# Side-chain recognition between a nanobody and a Fulvivirga DUF3820 protein

The starting design was a 124-residue nanobody (VHH) directed at a DUF3820 family protein from Fulvivirga. It had no reliably predicted position on the target. All structures and binding changes described here came from computational modelling of the interface, and none was measured.

Target, possibly one domain of the protein: MDGIDMNKARQEMAELLEYRMPFGKYKGTKLMKLPVDYLVWFKQNGFPAGKLGRYLQIVLEFKG

Starting nanobody: QVQLQESGGGLVQAGGSLRLSCAASEHTSNILAPGWFRQAPGKEREFVAAISWNGDSTYYADSVKGRFTISRDNAKRTQYLQMSSLKPEDTAVYYCAAWLAISGGGSFRLRRYWGQGTQVTVSS

Here is the predicted structure of the unmutated complex.
């Protein structure tokens, strides 16, 4: 099944590009600027639930 | 299969300008947002700029905001990065990028494509 909603996907990507880390060592930093080691830590220990976790996974796929 | 080709890089003095171009080999409807990344020696590849598929919205890294402008020509499958007020810290290989959405059951997954890169060197 390939019923992807491209409008929604594009909106989520646009949001991700401006998204800032809401807590922790890098609070306030745009997700695309997060160090790879920090993102790998989430992969090893579990990503947060919801939108933040999804976006962190995408950023790691981009940077890793 | 999308192939991306950059051009326009080179050597420029600090304060100068360059315009980078990126041509795509084909038009595909599942591209999310074309953009640019850069990688300086010894550093991670970092996001520079992106433009929405329809061209209405632009996004920039804080370090380039106000100095770089991204644009695209939808009919020509070409995107541009106008770089002005260049600084030595802008020295890097610049990559044109595209990422494609793949269906994922209520969420999307990515397949990413990079060009070969074009060197920009800013001398002081």
């Amino acid at each position: 099944m390939d019923g992807i909603d491209m409008n929604k996907a594009r909106q989520e990507m646009a949001e991700l590009l401006e998204y800032r880390m809401p807590f922790g060592k890098y609070k306030g930093t745009k997700l695309m600027k997060l160090p790879v080691d920090y993102l790998v830590w989430f992969k090893q220990n579990g990503f947060p639930a919801g939108k933040l976790g999804r976006y962190l996974q995408i950023v790691l796929e981009f940077k890793g | 299969q999308v192939q991306l080709q950059e051009s326009g890089g080179g050597l420029v003095q600090a304060g100068g300008s360059l315009r980078l171009s990126c041509a795509a080999s084909e038009h595909t409807s599942n591209i999310l947002a074309p953009g640019w990344f850069r990688q300086a020696p010894g550093k991670e590849r970092e996001f520079v700029a992106a433009i929405s598929w329809n061209g209405d919205s632009t996004y920039y890294a804080d370090s380039v905001k106000g100095r770089f402008t991204i644009s695209r020509d939808n009919a020509k499958r070409t995107q541009y990065l106008q770089m002005s007020s260049l600084k030595p810290e802008d020295t890097a290989v610049y990559y044109c990028a595209a990422w494609l959405a793949i269906s994922g059951g209520g969420s999307f997954r990515l397949r990413r494509y990079w060009g070969q890169g074009t060197q920009v060197t800013v001398s002081s």

Residues are numbered sequentially along each chain, without an antibody numbering scheme. Every replacement was made in the nanobody, and each variant was built on and compared with the best design so far, called the reference.

## W53Y+A101E+S107E

W53 lay in CDR2, and A101 and S107 in CDR3. With the starting design unplaced, none had known partners. The predicted verdict on this variant was an impaired binder. It also lacked a dependable pose, so no contact could explain the decline.

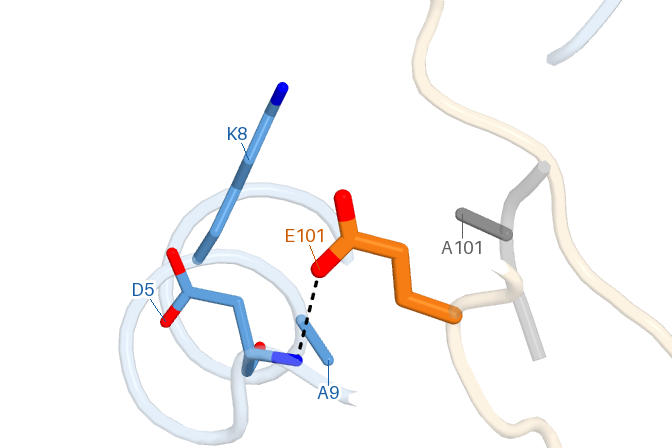
A101E near target D5, K8 and A9, with the old binder laid onto the new pose and, as in all close-ups, the old side chain gray, the new orange and target residues blue. Each close-up shows one of several predicted models, with close polar atoms joined by dashes; the text follows the consensus of the predictions, so the two can differ.

## W99Q

This replacement exchanged a large CDR3 aromatic, with no assignable contacts, for a polar amide. Against the reference, the variant roughly tied on predicted affinity. Q99 rested against target F62, but the starting design was retained.

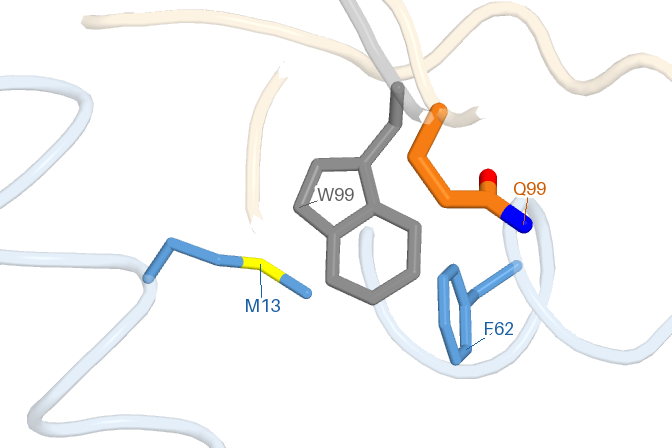
W99Q with target M13 and F62.

## L32E+F108L

L32 in CDR1 and F108 in CDR3 were hydrophobic residues whose partners were undefined. The computed effect of making one acidic and the other smaller was weaker binding. No convincing pose emerged, leaving the loss of nonpolar surface as only a possible cause.

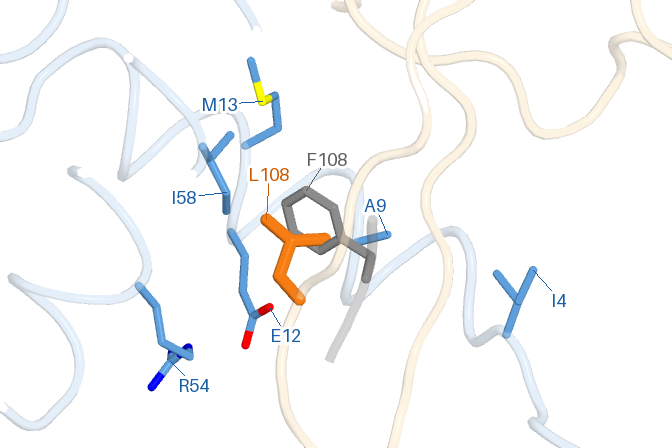
F108L with target residues including I4, A9, M13 and I58.

## I31E+L32D

Two adjacent aliphatic residues of CDR1, still without established contacts, became acids. The pair probably impaired binding, according to the model, and the variant could not be placed reliably. Both variants with an acid at position 32 had now fallen behind, although neither isolated that replacement.

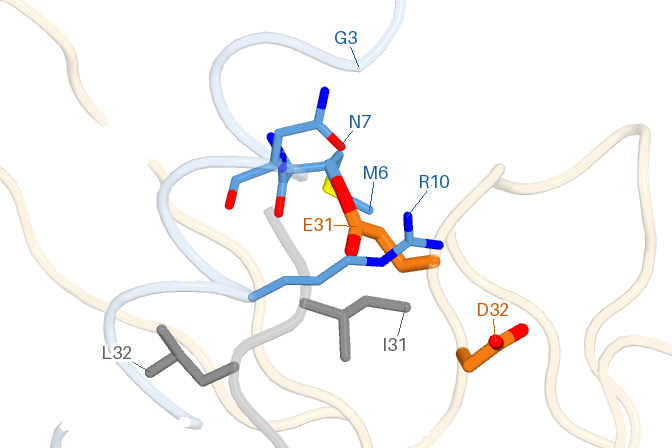
I31E and L32D near target M6, N7 and R10, with the old binder laid onto the new pose.

## Y59I

Y59 in CDR2, likewise without a known partner, gave way to a smaller, branched side chain. The model judged this variant an improved binder. I59 lay against target K30, M32 and K33, where a compact aliphatic group may have fitted the methionine and the hydrocarbon stems of the lysines better than a phenol ring. The variant became the reference, and its pose allowed contacts to be compared.

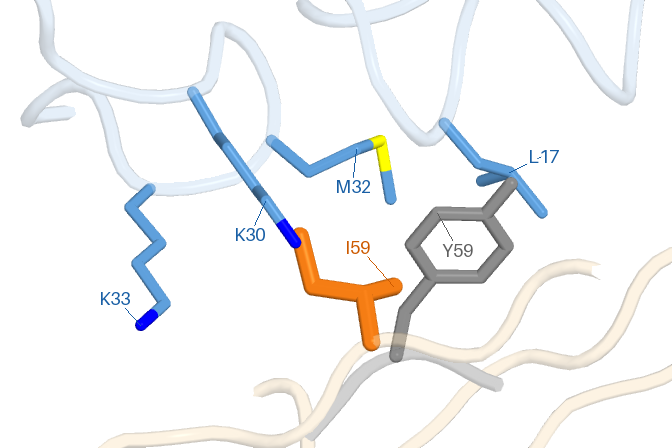
Y59I near target L17, K30, M32 and K33, with the old binder laid onto the new pose.

## S107Y

S107 in CDR3 only grazed target R54. With tyrosine there, the variant was about level with the reference in predicted affinity. Y107 packed against R54, as aromatic rings often do with arginine, but the added contact brought no evident benefit and was not kept.

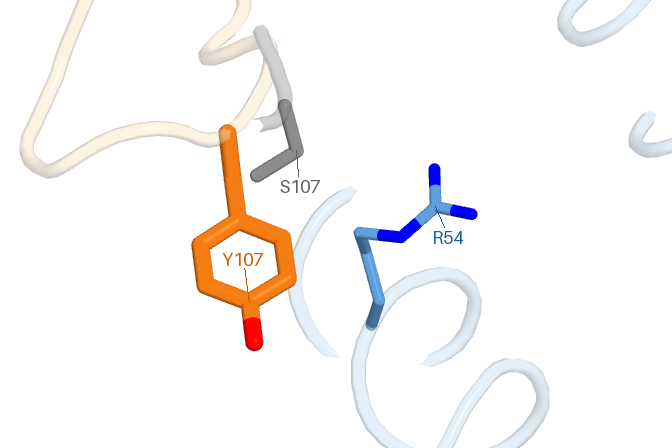
S107Y with target R54.

## I31M+L32I+S57D

In CDR1, the backbone of I31 hydrogen-bonded to target R10, while L32 lay on A9, R10 and M13 of the same target helix. S57 in CDR2 touched target L17 and E18. The expected effect of the three replacements was stronger binding.

M31 preserved the backbone bond, I32 additionally reached target M6, and D57 kept L17 while leaving E18. Elsewhere, binder F47 moved from target M32 to K63, binder A50 met target F62, and binder I59 met target L17. Binder A33 and S52 lost target M13 and A14, respectively. The gain may have reflected better overall seating, and no single replacement could be credited. All three were carried forward.

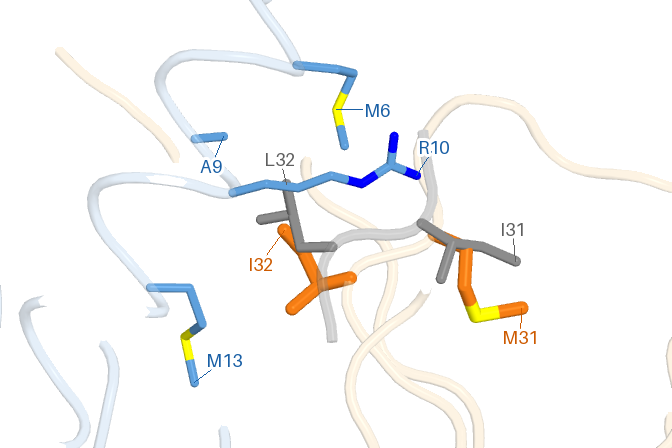
L32I and I31M with target M6, A9, R10 and M13.

## N30K+M31E

N30 in CDR1 rested on target M6, and its neighbor M31 bound target R10 through the backbone. Introducing opposite charges here probably impaired binding, the prediction indicated.

E31 formed a salt bridge with R10 and touched M6, but K30 found no stable partner and the pose shifted. Binder S29 lost its backbone bond to R10, and binder I32 left target A9 and R10. New contacts from binder S52, W53 and S103 to target L17, M13 and D5, respectively, apparently did not compensate. The salt bridge seemed to come at the cost of the loop's existing fit.

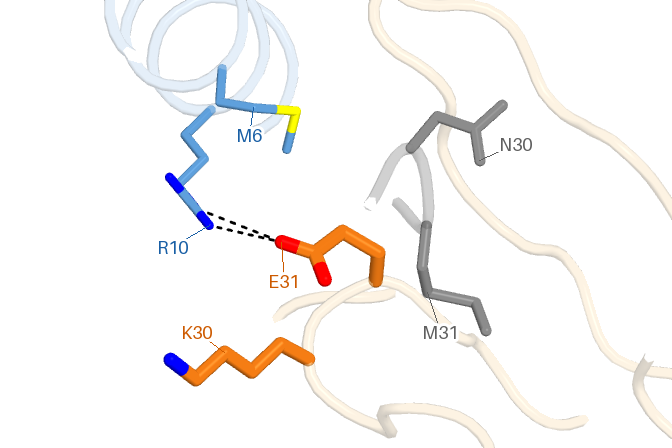
M31E and N30K with target M6 and R10.

## N30S+A101F+F108L

Binder N30 and A101 both touched target M6, while F108 lay against target I4, A9 and I58. The computed verdict was a severely impaired binder, and the pose was no longer dependable. Phenylalanine may have crowded the space occupied by A101, or leucine may have underfilled that of F108, but neither effect could be separated from N30S.

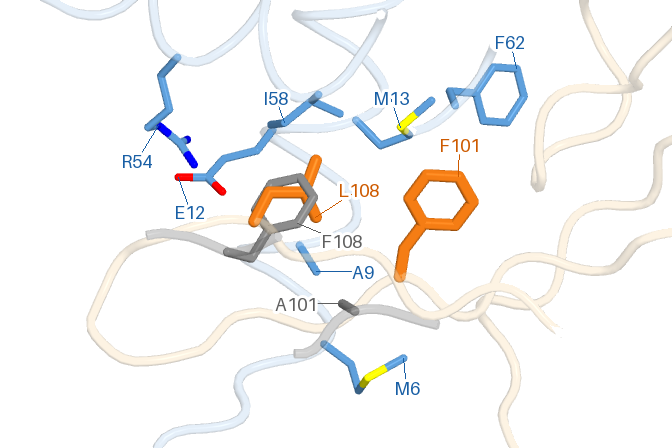
F108L and A101F with target residues including M6, A9, M13 and I58.

## M31L+D56A

M31 contributed its backbone bond to target R10, and D56 in CDR2 had no persistent partner. Against the reference, this variant won on predicted affinity. L31 kept the bond, A56 remained without steady contact, and binder F47 lost target K63, so the contacts did not account for the gain. Both replacements entered the reference.

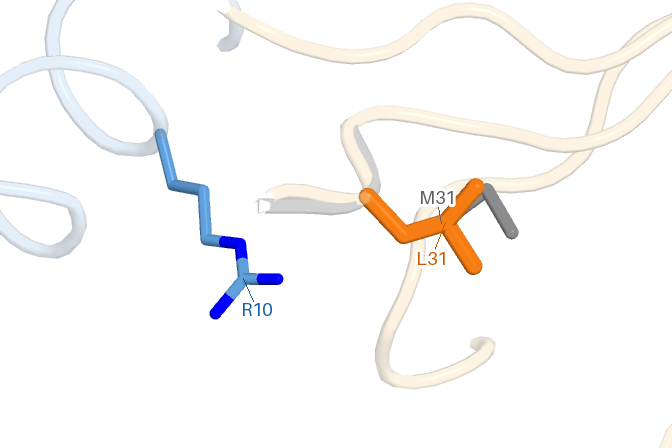
M31L with target R10.

## A101S+S103N+R112T

All three positions belonged to CDR3. A101 touched target M6, S103 brushed target I4, and R112 hydrogen-bonded to the backbone of target E61, F62 and G64. The modelled effect was much weaker binding, with no trustworthy pose. Threonine lacks the reach and charge of arginine, making R112T a plausible cause, although the other replacements may have contributed.

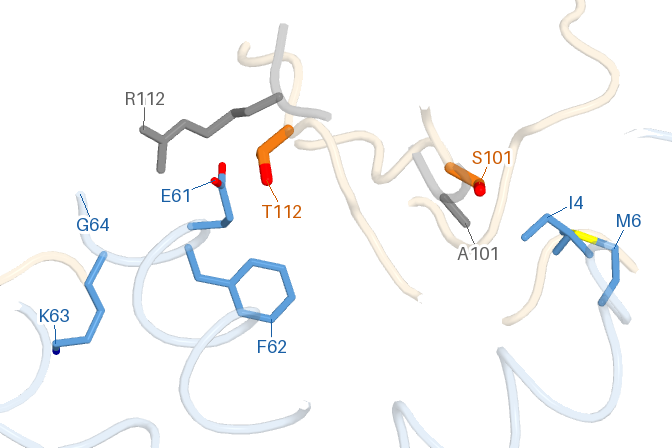
R112T and A101S with target I4, M6 and E61 through G64.

## R112K

This replacement kept the positive charge of R112, which bonded to the backbone of E61, F62 and G64 at the target's C-terminal end. In the model, it probably impaired binding. K112 retained only the bond to G64. Charge alone therefore seemed insufficient: the broad guanidinium group of arginine can span several backbone carbonyls more readily than the compact ammonium group of lysine.

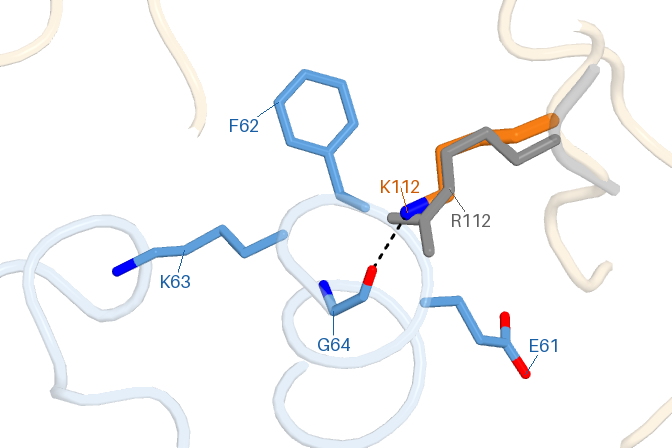
R112K with target E61, F62, K63 and G64.

## N30Y+W53Q+S103V

One residue changed in each CDR. N30 had lain on target M6 and W53 on target R10, while S103 had only skimmed target I4. The predicted verdict was a greatly impaired binder, which could not be positioned with confidence. Removing the tryptophan ring from the arginine was one possible reason, and added bulk at position 30 or 103 was another.

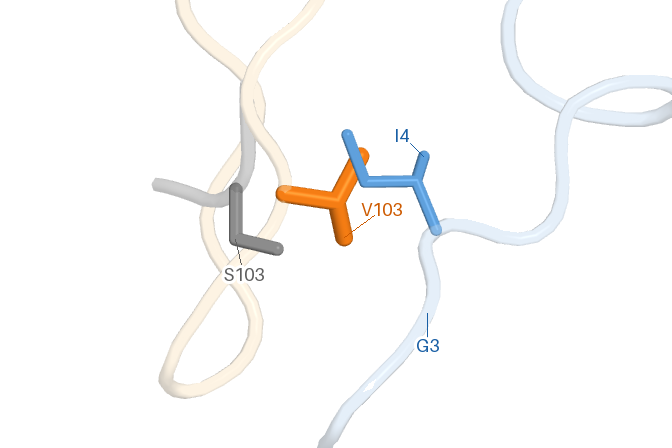
S103V near target G3 and I4, with the variant laid onto the earlier design's pose.

## W53A+W99E

W53 packed against target R10, while W99 lay on target F62 and hydrogen-bonded to its backbone. Without these tryptophans, the variant lost heavily to the reference on predicted affinity and had no reliable pose. Aromatic packing had been removed from two parts of the site at once. The earlier tie for W99Q, though obtained in an unplaced design, cautioned against blaming the loss of W99 alone.

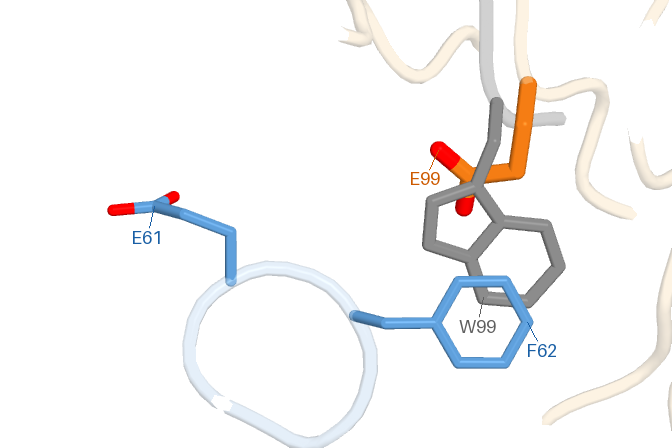
W99E with target E61 and F62.

## P34T

P34, at the end of CDR1, made no lasting contact with the target. The computed effect of threonine here was much stronger binding. T34 had no steady partner either, but neighboring binder A33 gained target F62, and binder F47 regained target K63. Proline restricts the backbone and lacks an amide hydrogen, so its removal may have let the adjoining residues settle more favorably. This variant became the reference.

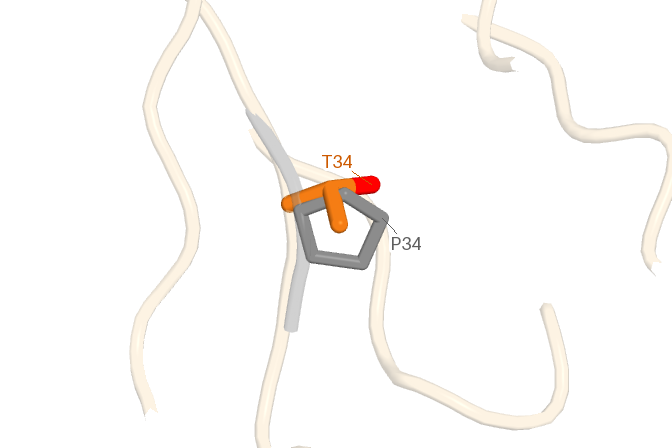
P34T, with no target residue close enough to be drawn.

## S103V+R109Y+L110Y

In CDR3, S103 lightly touched target D2, G3 and I4. R109 lay along target Q57 and E61, forming a salt bridge with E61. L110 packed on target I58 and F62, and its backbone bonded to E61. By the model's estimate, the three replacements probably weakened binding severely.

V103 touched target D5, and Y109 had no stable partner. Y110 hydrogen-bonded to target E12 and the backbone of A9, and packed on M13 and I58. Binder F108 gained target K8, but binder F47 lost target K63 and binder I59 lost target L17 and F62. The new contacts apparently could not make up for the lost hold around E61 and F62, and the reference was retained.

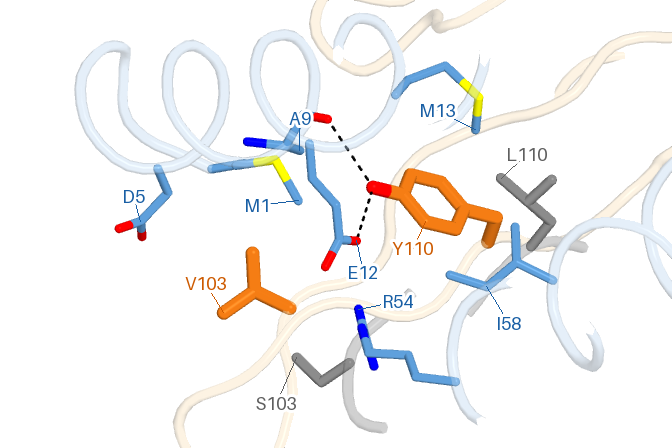
L110Y and S103V with target residues including D5, A9, E12, M13 and I58.

## The final design

The best design was the P34T variant, which carried I31L+L32I+P34T+D56A+S57D+Y59I relative to the start. It had a confidently modelled interface and far better predicted binding than the starting nanobody.

Final nanobody: QVQLQESGGGLVQAGGSLRLSCAASEHTSNLIATGWFRQAPGKEREFVAAISWNGADTIYADSVKGRFTISRDNAKRTQYLQMSSLKPEDTAVYYCAAWLAISGGGSFRLRRYWGQGTQVTVSS

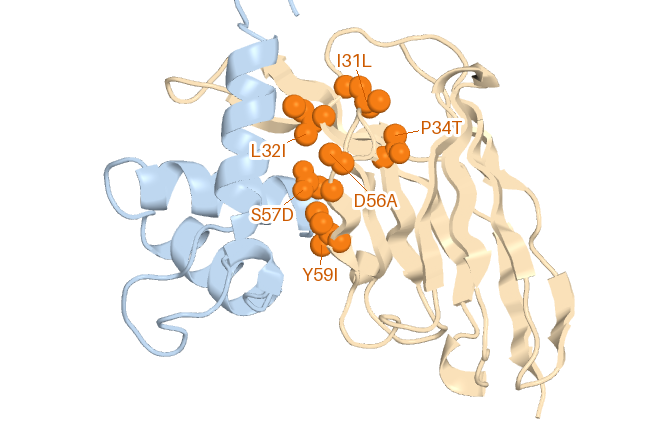
The whole final complex, with the target pale blue, the binder pale orange and side chains that differ from the start as orange spheres.

## What the predictions favored for this target

Along the target helix spanning M6 to L17, the predictions favored mostly uncharged packing. Binder N30 and the small A101 met target M6, aliphatic I32 covered A9, R10 and M13, and D57 and I59 reached L17. Target R10 was held by the backbones of binder S29 and L31 and by the ring of W53.

At the target's C-terminal end, F62 was a hydrophobic hub for binder A33, F47, A50, I59, W99 and L110, with binder F108 and L110 covering nearby target I58. Binder R109 paired with target E61, and position 112 favored arginine over lysine for bonding to the target backbone. The framework also contributed, through binder F37 and F47 on target K63, and binder Y60 and D62 bonding to target K33.

The clearest single preferences were isoleucine over tyrosine at binder position 59 and threonine over proline at 34. The predictions discouraged charges at 30 to 32, removal of the aromatics at 53 and 108, larger residues at 101 and 103, and tyrosines at 109 and 110, although all these warnings rested on combined replacements. Overall, they favored preserving the fit around target R10, E61 and F62 over adding contacts that disturbed it.